User: The target is an FkbM family methyltransferase from Sulfolobaceae: MILKFGKLKLYLPDNEPHIYYATFFAGEWDFLHVKEKDIVVDAGASVGDFTLKVAEKARKVIAIEPNPVYLDYLKKNVKENGLEDKVVIMPYAIYERSEKVKFKVGGTGSKVGEGEVEVIGMPFDEIIRIAGETNVDVIKMDIEGAESFVVNSEIFFKARDGTSWKGQR

The starting design is a 68-residue minibinder: QRVVDGEKLMRNLKKVKALLKSAKTLEEAEKIVEEYIEKNSKKLNEADAYSIRPYGRYMFKRMEAENQ

A model of the two together, with the target as the first chain:
Amino acid sequence: MILKFGKLKLYLPDNEPHIYYATFFAGEWDFLHVKEKDIVVDAGASVGDFTLKVAEKARKVIAIEPNPVYLDYLKKNVKENGLEDKVVIMPYAIYERSEKVKFKVGGTGSKVGEGEVEVIGMPFDEIIRIAGETNVDVIKMDIEGAESFVVNSEIFFKARDGTSWKGQR
Amino acid sequence: QRVVDGEKLMRNLKKVKALLKSAKTLEEAEKIVEEYIEKNSKKLNEADAYSIRPYGRYMFKRMEAENQ
Repeated sequence: MILKFGKLKLYLPDNEPHIYYATFFAGEWDFLHVKEKDIVVDAGASVGDFTLKVAEKARKVIAIEPNPVYLDYLKKNVKENGLEDKVVIMPYAIYERSEKVKFKVGGTGSKVGEGEVEVIGMPFDEIIRIAGETNVDVIKMDIEGAESFVVNSEIFFKARDGTSWKGQR
Repeated sequence: QRVVDGEKLMRNLKKVKALLKSAKTLEEAEKIVEEYIEKNSKKLNEADAYSIRPYGRYMFKRMEAENQ
């Protein structure tokens, strides 16, 4: 399925037509107030709905998504909207250490743990450094069960001290 | 390949959201959405309907989360 907003095209899995509701209809992430100079982290990027919404305005988007099915859509969405120069895709599960982990796929509750798919787990700060950054401005988190690995990180702490990302929801 | 006009979809979801304010159960929310789709069947193609239909369940789960 393709959802069109002017020139923006969002490719969606046919079995998950609702995946864009939070980002595009409900505006659940609009409180983050992404700005032109911002380096933005899309932690749990899914098909790239939030990444696509902010990429034109942001300086850079680091999109973190371990699910192979969503990664295929994320890559397609970035390419088909001409956003390759702004988006860095990190195909990792946010985890406490670098290792292969089992990842539960499906539904809205995809998470690290007992699962059907093997993916590469990696600490949040390491993912950001591999993406070419030491600091970021805005962090969106949609990573059920892995939030502590982000909020306890040095990069998250520094973002809160000097960025627009905050509990000002 | 289904292609959906996002602005048209947003207009329809705004109307459905307003109708859902009175829903007290998931069953009522899903019924309201199906009635909306049927009432507007001349203006909504199959792709539009497919994109709207899950909204009742989405909104009901969201309302439950906000009350916790």

Where do they meet?

Expert: The binder's short strand pairs with the target's N-terminal strand at I2 and K4. Its first and third helices cover an aromatic patch made of target F5, Y20, Y21 and F25. Binder R2 and R62 form salt bridges with target D14 and E28, respectively. Every structure and effect on binding here comes from computation, not experiment.

User: What does G6D+K14I do?

Expert: Predicted affinity decreases sharply, so the starting design remains the current lead. Binder G6 normally hydrogen-bonds to the backbone of target K4, and K14 rests on target F25. The variant cannot be placed reliably, leaving the cause unclear.

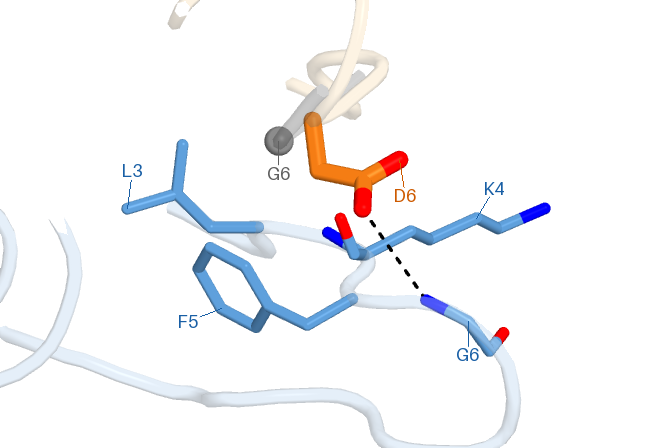
G6D near target K4 and F5, with old side chains in gray, new ones in orange and target residues in blue. Here and below, any dashes link polar atoms that lie close in one sampled model; the text counts only contacts that most of the models share.

User: What about G6Q+L9Y?

Expert: This variant is expected to be a much weaker binder. L9 normally sits against target L3 and Y20. Two larger side chains may crowd the start of helix 1, but no dependable structure supports that inference.

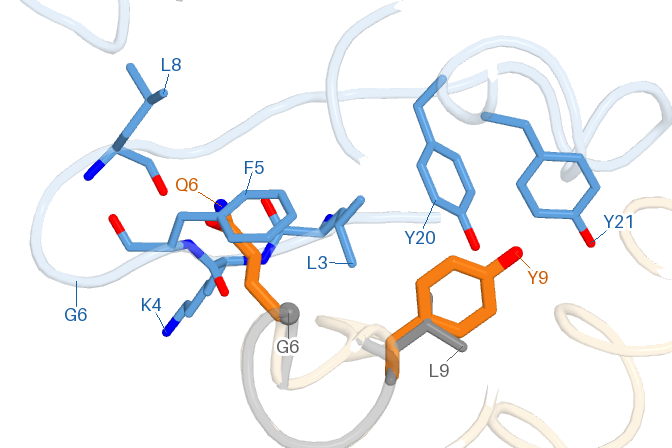
G6Q+L9Y laid onto the current lead's pose, near target L3, K4 and Y20.

User: And S51T+I52R, in helix 3?

Expert: The predicted loss is large. In the current lead, the S51 backbone hydrogen-bonds to target Y21, which I52 only grazes. The new arrangement is too uncertain to implicate either substitution.

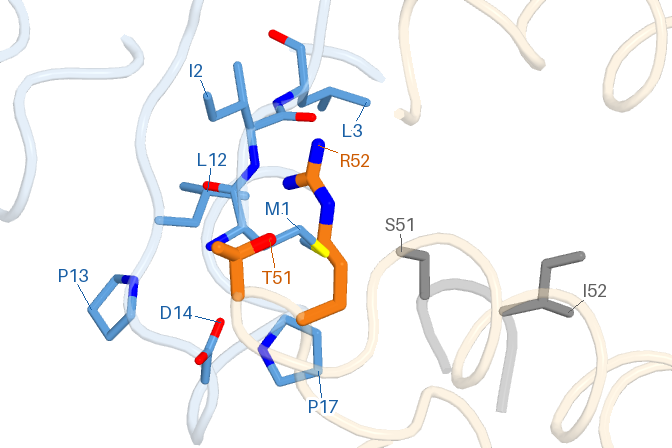
S51T+I52R superimposed on the current lead's pose, near target M1, D14 and P17.

User: How does G6L+R62I fare?

Expert: Predicted affinity is about the same, and the pair is not kept. L6 retains the backbone bond to target K4 and adds contact with target F5 and F24. I62 trades the salt bridge to target E28 for packing against target Y21, so gains and losses may cancel.

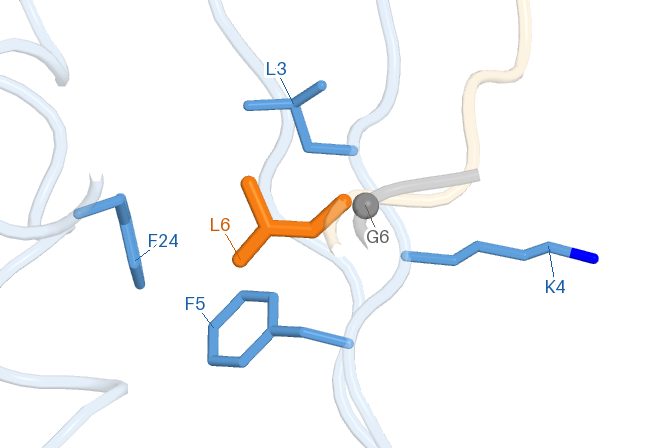
G6L beside target K4, F5 and F24.

User: What happens with M10Q+P54Q?

Expert: Predicted affinity increases, making this the current lead. Q10 keeps methionine's contact with target F25 but loses target F5, while position 54 stays peripheral. Binder Y55 now reaches target P17 and Y20, and binder Y58 also meets P17. Helix 3 may sit better, though neither substitution can be credited alone.

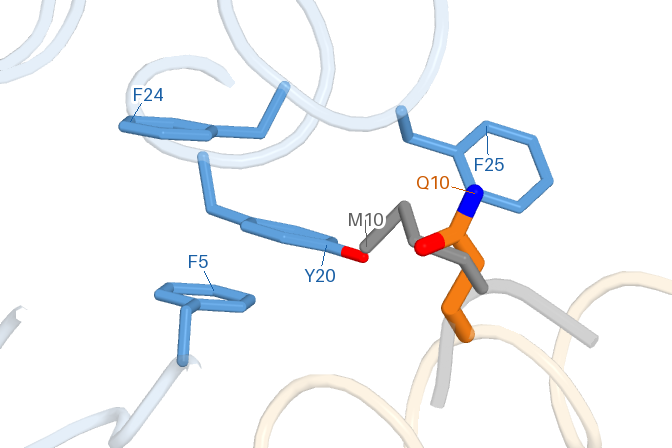
M10Q among target F5, Y20, F24 and F25.

User: On that background, what does E7D+Y55M do?

Expert: It is predicted to be harmless but offers no gain, so the current lead stands. Either acid at position 7 only skims the target. M55 preserves contact with target P17 and Y20 and adds Y21, suggesting a flexible hydrophobic chain can stand in for the ring.

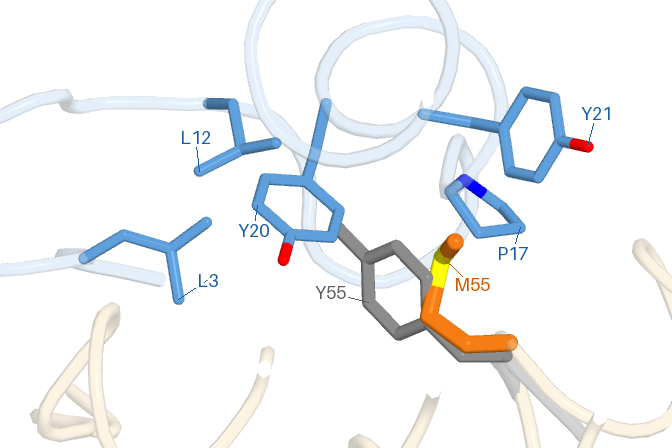
Y55M near target P17, Y20 and Y21.

User: And G6A+L13H?

Expert: Predicted binding is weaker. A6 adds packing against target L3 and F5, and H13 meets target Y20 as well as leucine's partner, F25. However, binder K14 loses target F25, and Y55 loses target P17 and Y20. The local additions may disturb the fit elsewhere.

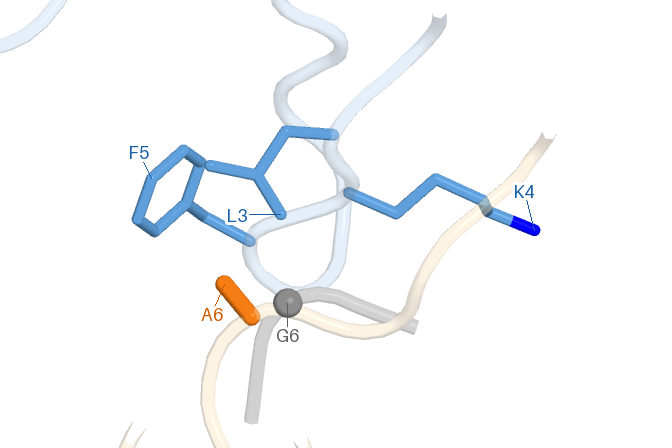
G6A next to target L3, K4 and F5.

User: What about R2W+Q10I?

Expert: The pair is predicted to be harmful. W2 keeps the backbone bond to target I2 but cannot replace arginine's salt bridge with target D14. I10 still touches target F25 and gains a backbone hydrogen bond to target Y20. The lost charge pairing is a plausible cause, though it is not isolated.

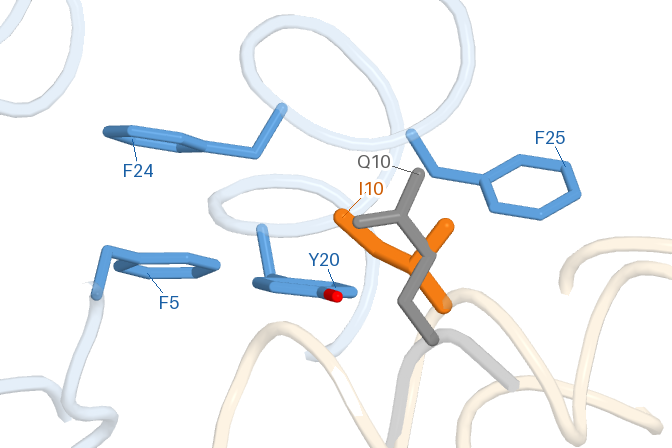
Q10I near target Y20, F24 and F25.

User: What does S51V do?

Expert: It brings a predicted gain and joins the current lead. Serine hardly reaches target M1, whereas valine packs against it, and binder L9 and L13 pick up target Y20. A small nonpolar side chain probably suits the greasy methionine better than a hydroxyl does.

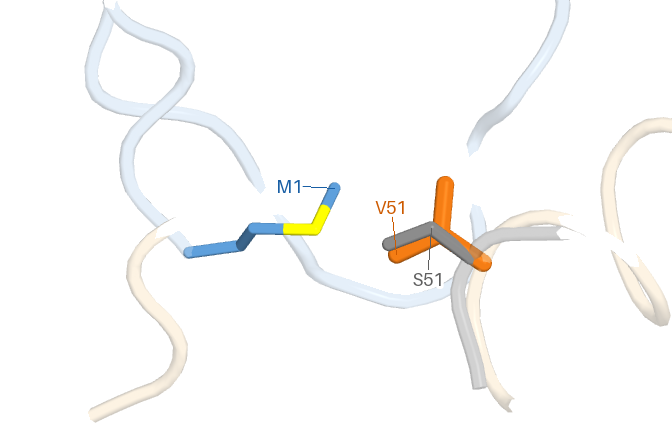
S51V beside target M1.

User: How about D5Q+R62Y?

Expert: Predicted affinity decreases. Position 5, in the strand, only brushes target K4 either way. Y62 keeps contact with target Y21 but replaces the salt bridge to target E28 with packing and a hydrogen bond, possibly a poorer match for that acid.

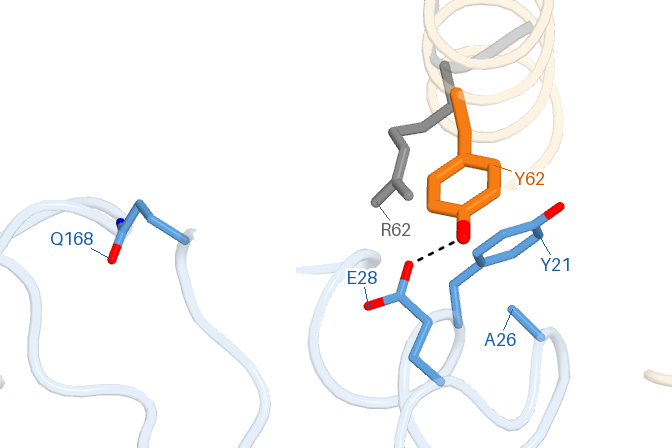
R62Y near target Y21 and E28.

User: And Q10M+Y55F?

Expert: This is expected to be a stronger binder and becomes the current lead. Where glutamine lies against only target F25, the restored methionine engages target F5, Y20, F24 and F25. F55, lacking the hydroxyl, shifts from target P17 and Y20 to Y20 and F25. Together they seem to build a more continuous hydrophobic interface.

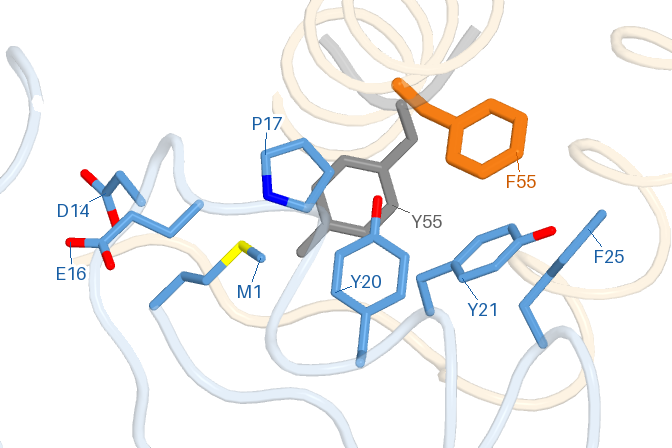
Y55F among target P17, Y20, Y21 and F25.

User: What follows from E7D+R62A?

Expert: The result is a predicted loss. D7 maintains contact with target F5, but alanine gives up arginine's hydrogen bond and packing with target Y21 and its salt bridge to target E28. Since E7D is tolerated alongside Y55M, shortening position 62 is the likelier cause.

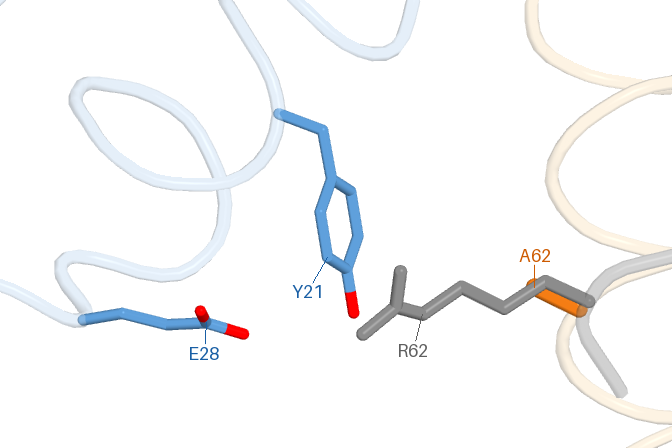
R62A beside target Y21 and E28.

User: What does L9V do?

Expert: Predicted binding is far weaker. Leucine only grazes target L3, and valine makes no lasting contact, which hardly explains so large an effect. Binder L13 also loses target Y20, and R62 its hydrogen bond to target Y21, so L9 may help position the helices.

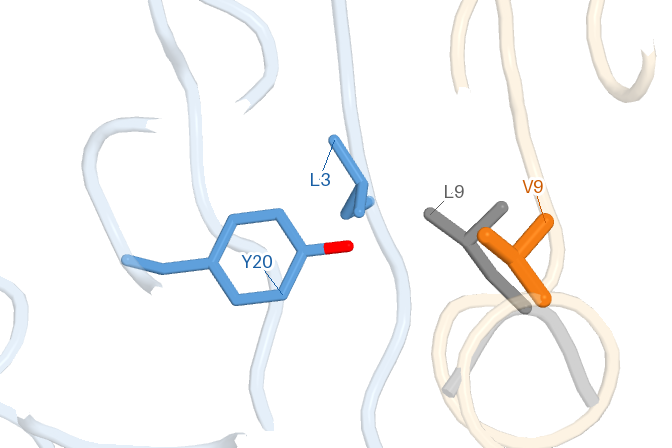
L9V near target L3 and Y20.

User: And F55L?

Expert: This substitution is predicted to be harmful. Leucine contacts target P17, H18 and Y21 instead of Y20 and F25, while binder M10 loses target F5, Y20 and F24. Phenylalanine apparently supports the aromatic cluster in a way the shorter, branched chain does not.

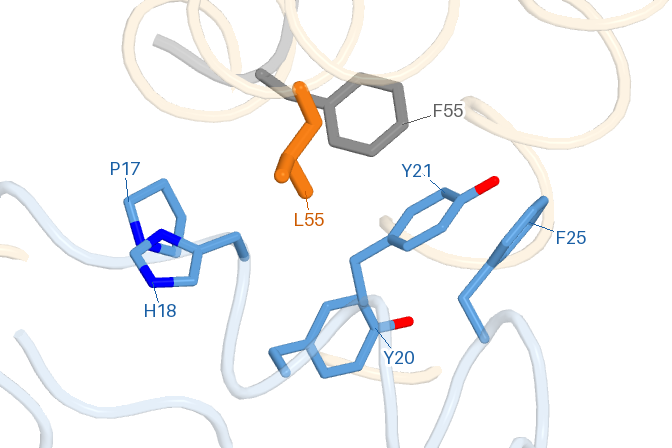
F55L among target P17, H18, Y20, Y21 and F25.

User: How does V4A+R62H compare?

Expert: Predicted affinity decreases greatly. A4 retains the strand's backbone bonds but loses valine's packing against target L3. H62 lets go of target Y21 and E28, and binder M10, L13 and F55 all lose target Y20. Either substitution could contribute.

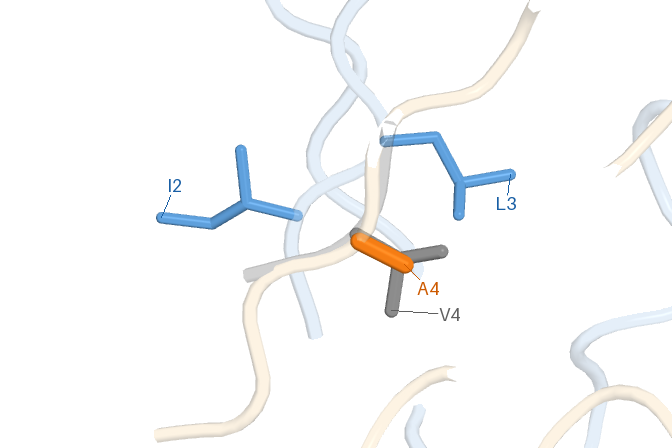
V4A beside target I2 and L3.

User: What about R62K?

Expert: Predicted binding is essentially unchanged, and R62 stays. Lysine still lies against target Y21 but loses the hydrogen bond to it and the salt bridge to target E28. It also avoids arginine's closeness to the positive target R169, and binder Q54 gains a hydrogen bond to target N15, which may compensate.

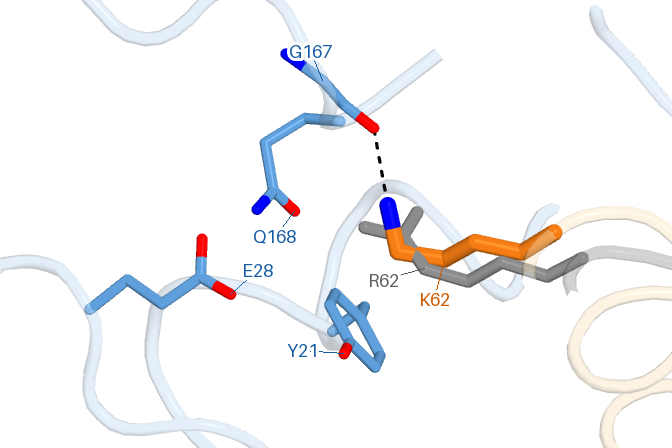
R62K near target Y21 and E28.

User: And L9F+L13R?

Expert: A large predicted loss follows. F9 loses leucine's light touch on target L3, and R13 gives up close packing with target Y20 and F25. Binder K14 and K17 also lose F25. A charge probably suits this hydrophobic patch poorly, though position 9 is sensitive on its own.

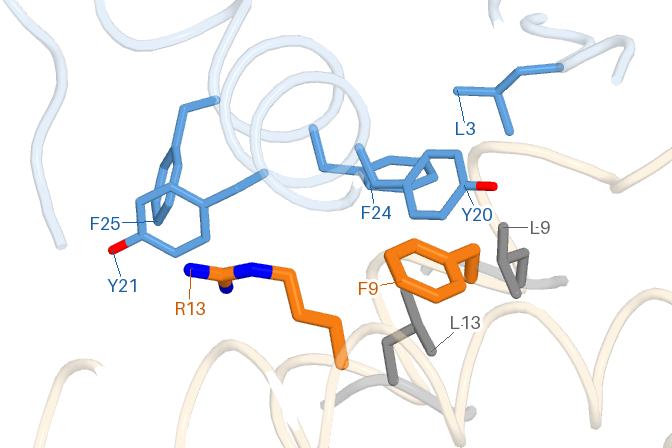
L9F+L13R near target L3, Y20, Y21 and F25.

User: What does K14D+Y50H do?

Expert: Predicted affinity holds about level, so the current lead is retained. The binder's new aspartate largely loses lysine's contact with target F25. H50 keeps tyrosine's packing against target D14 and adds a hydrogen bond, while binder Q54 bonds to target D14 and N15. These polar gains may offset the loss.

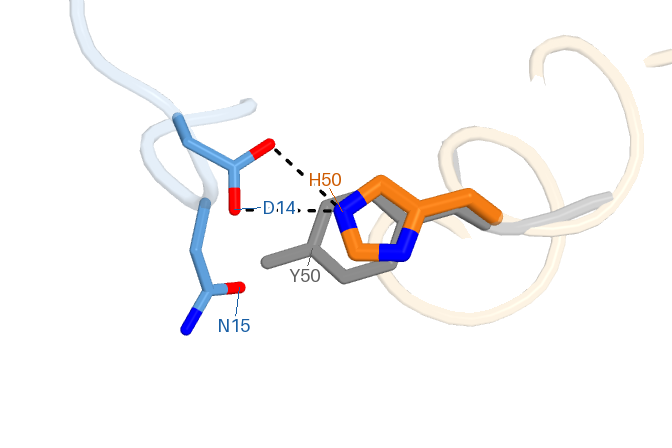
Y50H beside target D14 and N15.

User: Which design is best overall?

Expert: The one carrying S51V+P54Q+Y55F, with M10 restored, is expected to be a much stronger binder than the start, and its interface is modelled with confidence: QRVVDGEKLMRNLKKVKALLKSAKTLEEAEKIVEEYIEKNSKKLNEADAYVIRQFGRYMFKRMEAENQ

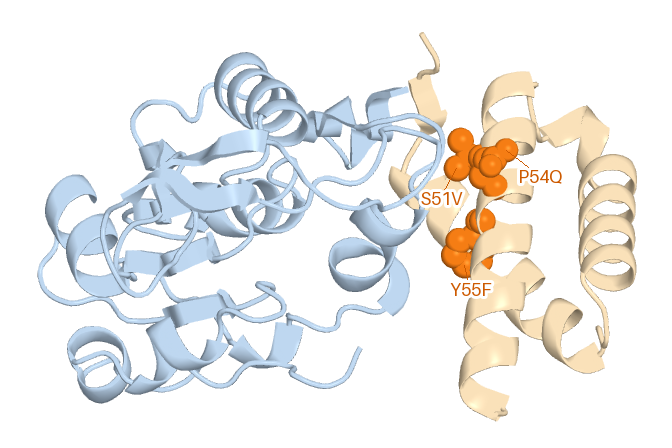
The final complex, with the target pale blue, the binder pale orange and the S51V+P54Q+Y55F side chains as orange spheres.

User: What does this target want from a binder?

Expert: The predictions favor backbone pairing with target I2 and K4, supported by binder V4 against target L3 and a positive R2 near target D14. Over the target's aromatic patch, they favor hydrophobic side chains: a long, flexible M10, an aliphatic L13 and an aromatic F55. A small nonpolar V51 suits target M1, and L9 is worth keeping despite little direct contact.

Along helix 3, binder Y50 and Q54 meet target D14 and N15, while the Y58 ring covers target P17, H18 and Y21. Position 62 is well served by arginine or lysine reaching target Y21, and its salt bridge appears dispensable.

The predictions disfavor valine at 9 and leucine at 55. With less certainty, because the evidence comes from paired substitutions, they also disfavor polar residues at 6 or 13, alanine at 4, tryptophan at 2, and alanine, histidine or tyrosine at 62.